Residue replacements in a minibinder against a Blastopirellula protein

The target is a carboxypeptidase regulatory-like domain-containing protein from Blastopirellula.

Target sequence: MGASGCNATSGPPTGVVQGQVTFDGKPVTNGDITFYSGELGSGISEALDADGKYVTQTPIRTGSYTVTILPPSQPPPEDPRQLIVRVVSKDIPAKYRDPKKSGLRIDVREGDNSFDIEMSE

Starting binder sequence: DDYQPFFAFFMQSPEEIQNLGRQLEILLRKFLKNPSKRNAERALKFAKYAFFYHASKVKSKKKRKEILKNYEEFVKYVKREYEEKNQ

Computed backbone of the complex, before any changes:
């Protein structure tokens, strides 16, 4: 009988996800991690940092998410002739880029969630 | 901050479409952090390209309609945020 009941939630429950993405044991330092839920009709992406780590800077709704890892994205250049900076991310195998094939899923719970991802060929 | 639904259809898609969604997400978050006219215009210009390109790639008439409805809602969202932050 310790519950006071003074906190009213005005929106759906949310969680924060953090973790590290590695390929063959090495941090993936140039990439984006994407969380997608068809049931929630929702998704968000975050850039991987210099240690291959990420944190969802905006809380995401609780639920089941498919996760993909993508090569890094930048806004399109004003001059299309400058589009090609990198061709291939060798530390992100193609299957992890495809939501139908990645095999990466997390059930996000309210509050803090940890999700480390180890990729291999 | 309820922009996450705008990106769901991009994220369930092949890599090319996911990349467009990610690029738009970067522009939107930059605009939300600094709601200048330039950042709004950059986000809206790319949104038109990204949503219409995505719509052109899906076969389902229902999905095309949903994508274009999301585009309209995205435009309304950016314009509302711009007007509210520049009062």

Every structure and outcome here comes from computer prediction, and none is measured.

Q: Trial 1 combines I26T, L27W and R38Y. Binder I26 in helix 2 rests against target S73 and P75, its neighbor L27 has no steady contact, and R38 in helix 3 forms a salt bridge with target E78. Would these replacements leave predicted binding unaffected?

A: No, predicted binding drops sharply, and the variant cannot be placed on the target with confidence. Lost packing, a lost charge pair or tryptophan's bulk could each contribute. The parent sequence, meaning the best design so far, remains the starting binder.

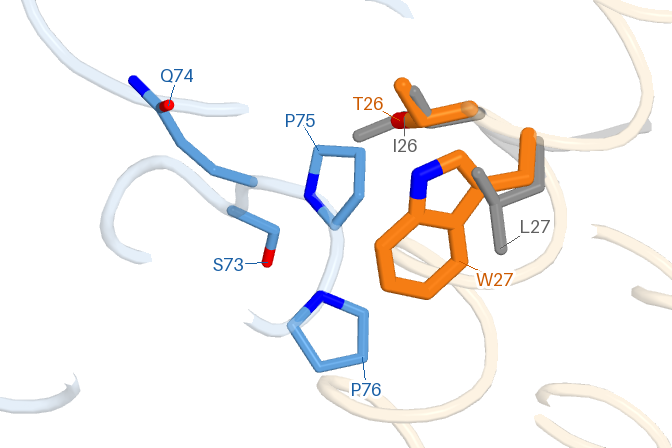
L27W and I26T, laid onto the parent's pose near target S73, Q74, P75 and P76, with old side chains gray, new ones orange and target residues blue. The close-ups each come from a single predicted structure, whose polar contacts are dashed; the description keeps to bonds found in a majority of the models.

Q: Trial 2 makes P5L in helix 1, where the proline grazes target G41 and S42. What is the predicted consequence for target engagement?

A: Probably weaker engagement, so the proline stays. Leucine only brushes target L40 and G41, and such marginal contacts do not explain the decline.

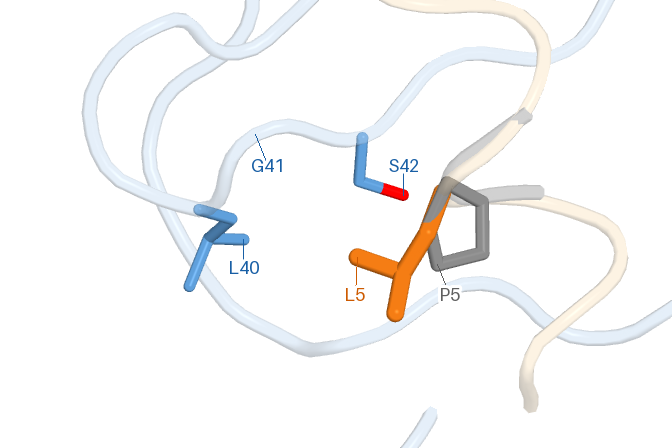
P5L beside target L40, G41 and S42.

Q: Trial 3 makes E15W in helix 2, where the glutamate lies against target R97 and forms a salt bridge with it. Is this likely to hurt the interaction?

A: Yes, it is predicted to hurt badly and is discarded. Tryptophan only skims target L70, P71 and R86. Binder Q4 and R22 gain contacts, but M11 loses target T34, and Q18 loses target L70 and the R97 backbone. Removing the charge pair seems to unsettle the surrounding interface.

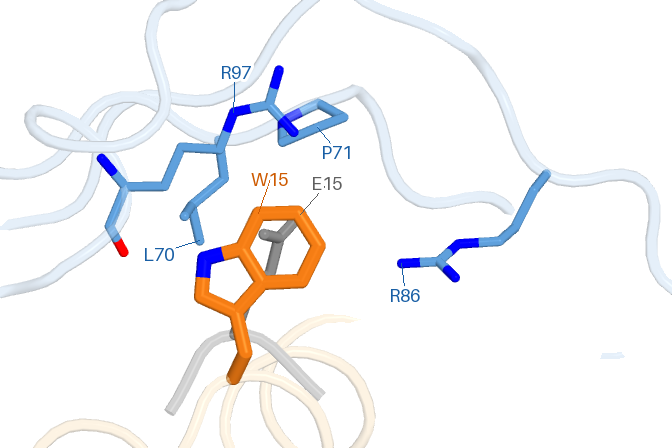
E15W with target L70, P71, R86 and R97.

Q: Trial 4 makes N19V in helix 2, where the asparagine lightly touches target L70 and S73. Does it improve predicted recognition of the target?

A: Yes, predicted recognition improves, and N19V joins the parent sequence. Valine has no steady contact itself. Binder F46 and Y49 now reach target P80 and R81 respectively, while R22 leaves target S73. The benefit may be indirect, through a small shift in how the binder sits.

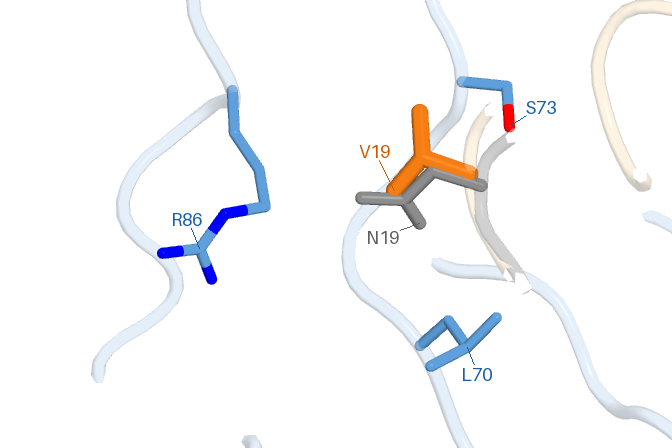
N19V near target L70, S73 and R86.

Q: Trial 5 makes Q12A in helix 1, where the glutamine lies against target Y36 and hydrogen-bonds to it. What does this do to the modelled interaction?

A: It tightens the modelled interaction and is carried forward. Alanine still meets target Y36 without the hydrogen bond, while binder Y49 loses target R81. A small, helix-favoring residue may cover the ring at less cost than a flexible glutamine that must be held in place.

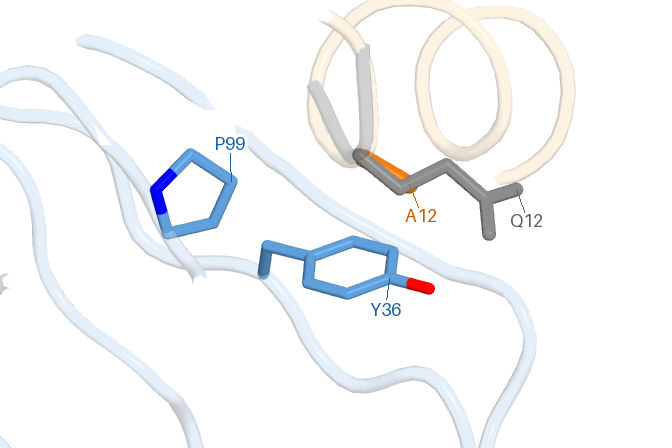
Q12A with target Y36 and P99.

Q: Trial 6 combines L20V, F46Y and E66K. Binder F46 in helix 3 sits against target P76 and P80, while L20 in helix 2 and E66 in helix 4 have no steady contact. Is this variant predicted to outperform the parent sequence?

A: It is, and all three replacements are kept. Y46 retains the contacts with the target's prolines, whose rings suit an aromatic partner. V20 grazes target I84, and K66 makes no steady contact. These small differences neither explain the gain nor single out one replacement.

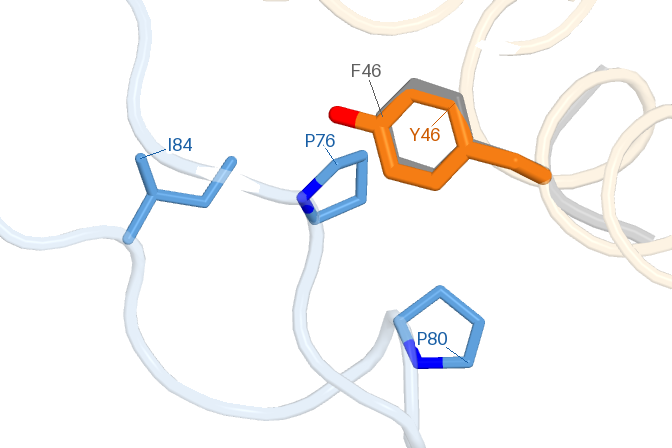
F46Y with target P76, P80 and I84.

Q: Trial 7 makes Q4Y in helix 1. The glutamine hydrogen-bonds to target S42 and the P59 backbone and lies along target G43 and I44. Would the replacement leave predicted binding unaffected?

A: No, predicted binding drops, so Q4 stays. Tyrosine keeps the P59 backbone bond and meets target I44, T58 and I60, but gives up S42 and G43. Binder E15 also loses packing against target R86. The slimmer amide probably fits the edge of this target strand better.

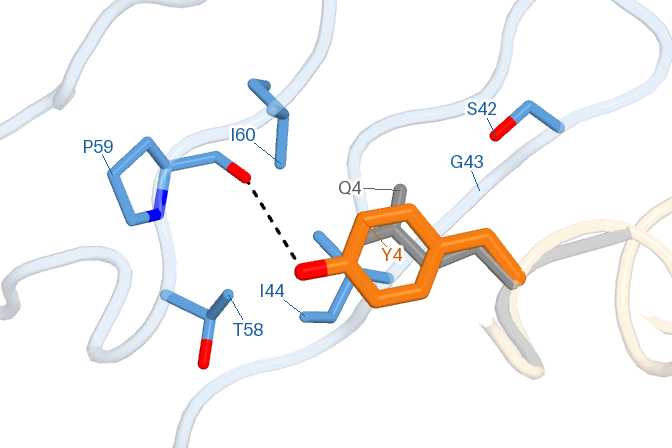
Q4Y among target S42, G43, I44, T58, P59 and I60.

Q: Trial 8 combines D1W, Q18L and E25S. Binder D1, at the chain's start, has no steady contact. In helix 2, Q18 touches target L70 and hydrogen-bonds to the R97 backbone, while E25 bonds to the side chain and backbone of target S45. What is the predicted consequence for engagement?

A: Probably much weaker engagement, with no reliable binding pose, and nothing is kept. Leucine's side chain cannot hydrogen-bond, and serine may be too short to reach target S45. The harm cannot be divided among the replacements.

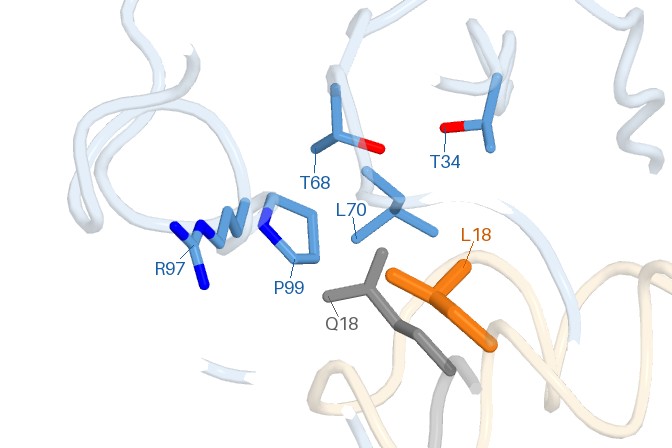
Q18L with target T34, T68, L70, R97 and P99.

Q: Trial 9 combines R22Q, I26S and R29N in helix 2. Binder R22 forms a salt bridge with target D32 and touches S45, and I26 skims target S73. Binder R29 pairs with target E46 and bonds to the S45 backbone. Is this set likely to hurt the interaction?

A: Yes, the predicted damage is large, and the parent sequence stands. Q22 hydrogen-bonds to target D32 and the P71 backbone and touches S73, but S26 and N29 have no steady contacts. Losing the positive charges facing the target's acidic residues is a plausible cause, though no replacement is isolated.

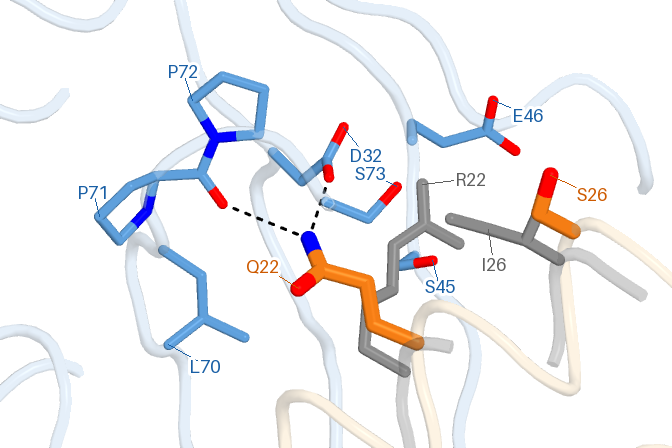
R22Q and I26S with target D32, S45, E46, L70, P71, P72 and S73.

Q: Trial 10 makes S13F in the loop between helices 1 and 2, where the serine just reaches target P99. Does it improve predicted recognition?

A: No, predicted recognition worsens greatly, and the serine stays. No trustworthy complex emerges. So faint an original contact cannot explain this, but the short turn may need a small polar residue to keep the helices aligned.

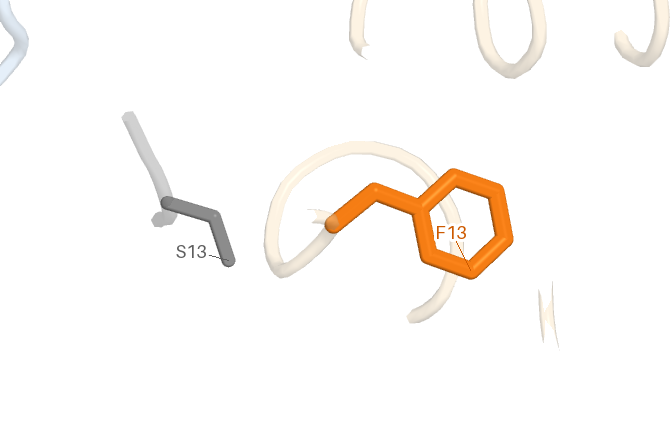
S13F laid onto the parent's pose, with no target residue close enough to draw.

Q: Trial 11 makes E16Y in helix 2, where the glutamate brushes target R86. What does this do to the modelled interaction?

A: Nothing notable; the modelled interaction holds and the parent sequence is unchanged. Tyrosine brushes the same arginine, while binder E15 and Q23 lose packing against target R86 and P76 respectively. Position 16 appears too peripheral for its charge to matter much.

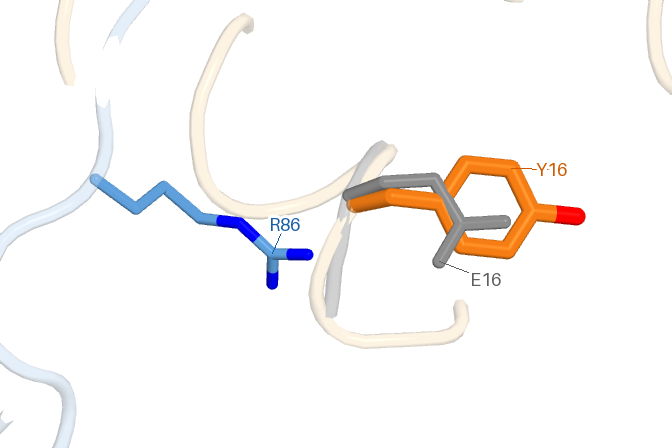
E16Y beside target R86.

Q: Trial 12 makes P5H in helix 1, where the proline grazes target G41 and S42. Is this variant predicted to outperform the parent sequence?

A: No, predicted performance is on par, and P5 stays. Histidine grazes the same residues. Proline is evidently not essential here, though the contacts do not show why histidine is tolerated and leucine is not.

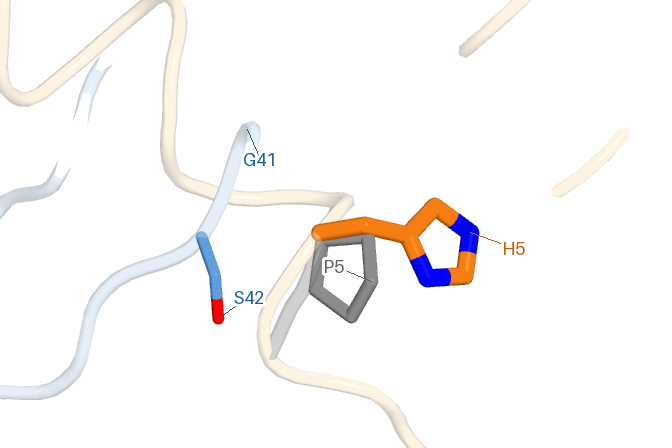
P5H beside target G41 and S42.

Q: Trial 13 makes L27Q in helix 2, where the leucine now rests on target P76. Would it leave predicted binding unaffected?

A: Yes, essentially unaffected in the model, and it is not adopted. Glutamine has only a light touch on target P76, and binder E15 loses its salt bridge to target R86. Binder K45 gains a bond to the target's E78 backbone, and Y49 reaches target R81 and L83, so gains and losses may cancel.

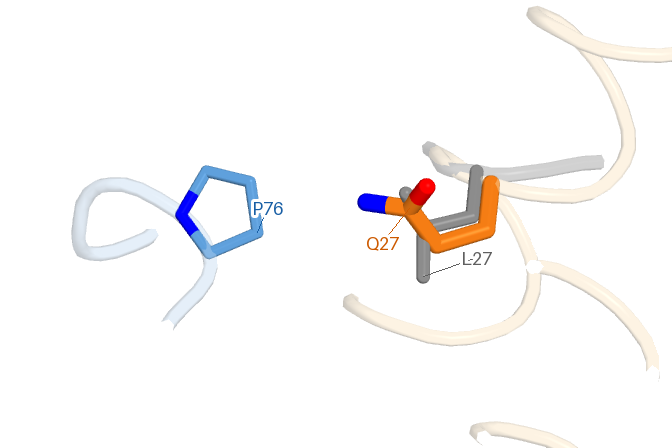
L27Q beside target P76.

Q: Trial 14 makes Y49F in helix 3, where the tyrosine lies against target P80. What is the predicted consequence for engagement?

A: Probably no change in engagement, so Y49 stays. Phenylalanine keeps target P80 and adds I84, while binder Q4 loses its bond to the target's P59 backbone. The tyrosine hydroxyl seems dispensable.

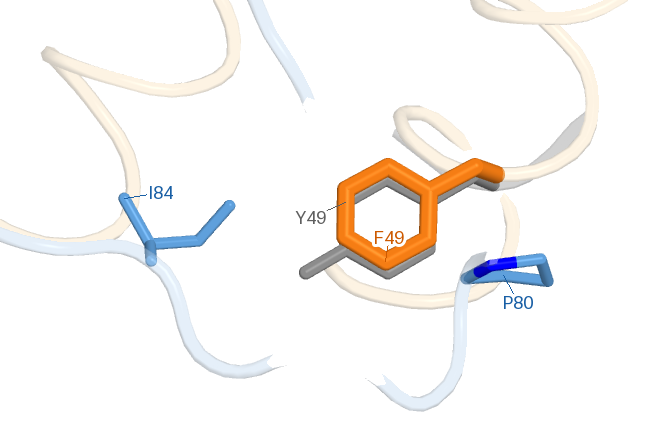
Y49F with target P80 and I84.

Q: Trial 15 makes M11Y in helix 1, where the methionine covers target T34, Y36, G43 and I44. Is this likely to hurt the interaction?

A: No, it is predicted to help, and it enters the parent sequence. Tyrosine gives up target Y36, keeps T34, G43 and I44, and both touches and hydrogen-bonds to S45. Among other shifts, binder F7 reaches target G43 and R22 bonds to the target's S45 backbone. A flat ring probably lies well on the target's strands, where glycine leaves room and serine offers a polar partner.

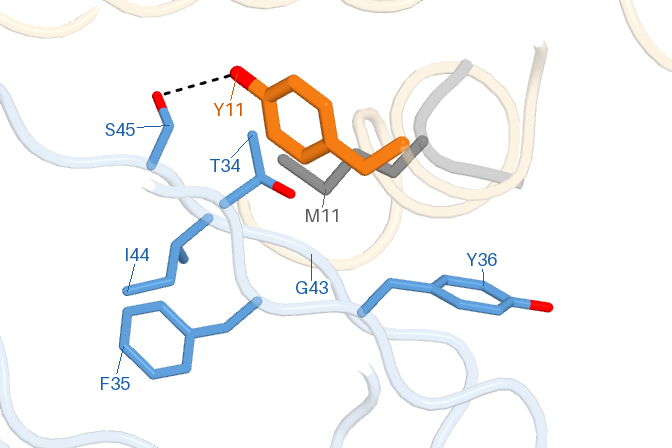
M11Y with target T34, F35, Y36, G43, I44 and S45.

Q: Trial 16 makes Y49F in the updated parent sequence, where this helix 3 tyrosine has no steady contact. Does it improve predicted recognition?

A: No, predicted recognition is unaffected, and Y49 remains. Phenylalanine settles against target P80 and L83, which suggests that extra nonpolar contact at this edge is worth little.

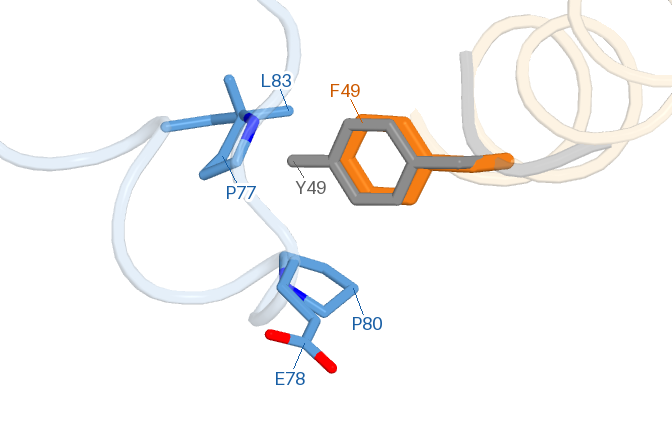
Y49F with target P77, E78, P80 and L83.

Q: Trial 17 makes V19T in helix 2, where the valine now skims target L70 and S73. What does this do to the modelled interaction?

A: The modelled interaction holds, and the valine is retained. Threonine has no steady contact. Since it matches valine, which improves on asparagine, a compact branched shape may matter more here than polarity.

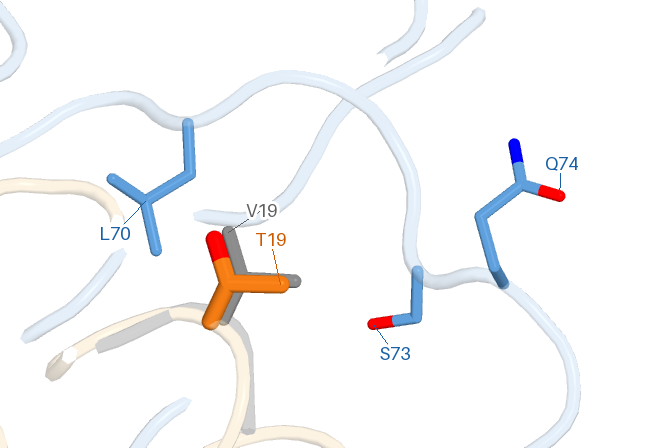
V19T near target L70, S73 and Q74.

Q: Trial 18 makes Q18R in helix 2. The glutamine hydrogen-bonds to target T68 and the R97 backbone and touches L70. Is this variant predicted to outperform the parent sequence?

A: No, it is predicted to underperform by a wide margin and is discarded. Arginine keeps the L70 and R97 contacts but loses the bond to target T68. Binder E15 leaves target P71, while Q4 gains target I60. A longer, positive side chain probably fits poorly beside the target's own R97.

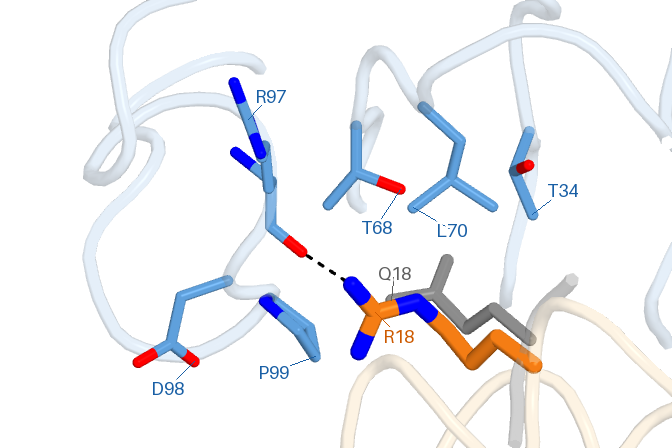
Q18R with target T34, T68, L70, R97, D98 and P99.

Q: Trial 19 makes A8Y in helix 1, where the alanine sits against target Y36, G41 and S42. Would it leave predicted binding unaffected?

A: Yes, predicted binding is essentially unaffected, and A8 stays. Tyrosine keeps those contacts and extends to target S37 and G38. There appears to be room for a ring, but little reward for it.

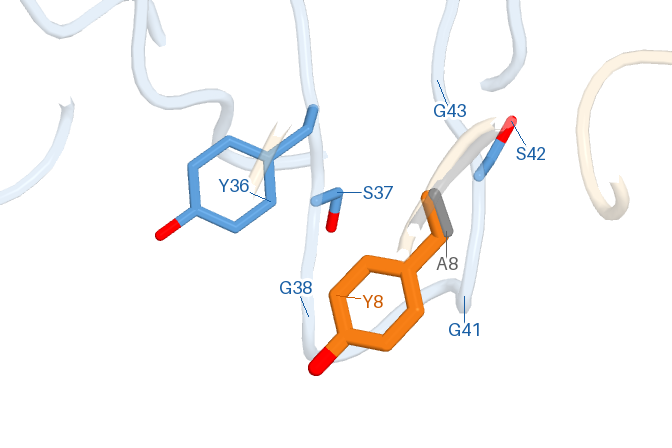
A8Y with target Y36, S37, G38, G41, S42 and G43.

The best design overall comes from trial 15 and carries M11Y, Q12A, N19V, L20V, F46Y and E66K. Its modelled interface is confident, and it is predicted to bind far better than the starting binder.

Final binder sequence: DDYQPFFAFFYASPEEIQVVGRQLEILLRKFLKNPSKRNAERALKYAKYAFFYHASKVKSKKKRKKILKNYEEFVKYVKREYEEKNQ

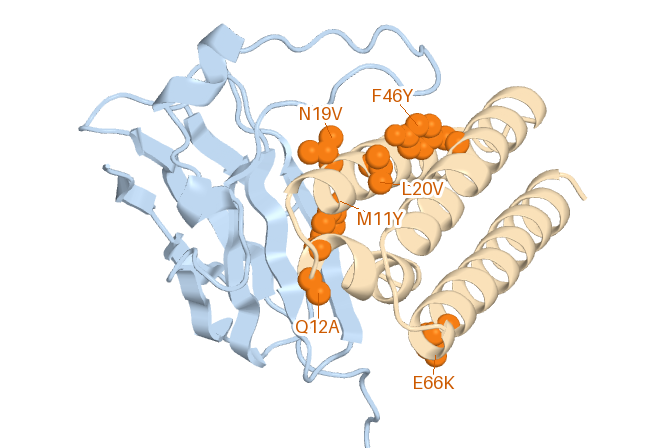
The final complex, with the target pale blue, the binder pale orange and side chains that differ from the start as orange spheres.

The predictions favor a binder whose first two helices carry the interface. In helix 1, they favor glutamine at position 4 beside target S42 to I44, and tyrosine at 11 lying across target T34, G43 and I44 and bonding to S45. Alanine suffices at 8 and is preferred to glutamine at 12, both against target Y36.

In helix 2, they favor glutamate at 15 paired with target R97, and glutamine at 18 bonding to target T68 and the R97 backbone. Binder R22, E25 and R29 meet target D32, S45 and E46 and look worth preserving, although they are replaced only in combinations. Valine or threonine suits position 19, and an aromatic residue at 46 in helix 3 covers target P76.

The predictions argue against tyrosine at 4, leucine at 5, phenylalanine in the turn at 13, tryptophan at 15 and arginine at 18. The replacements tried singly at 8, 16, 27 and 49 bring no predicted gain, so keeping the central charge pairs and hydrogen bonds appears to matter more than adding contact at the edges.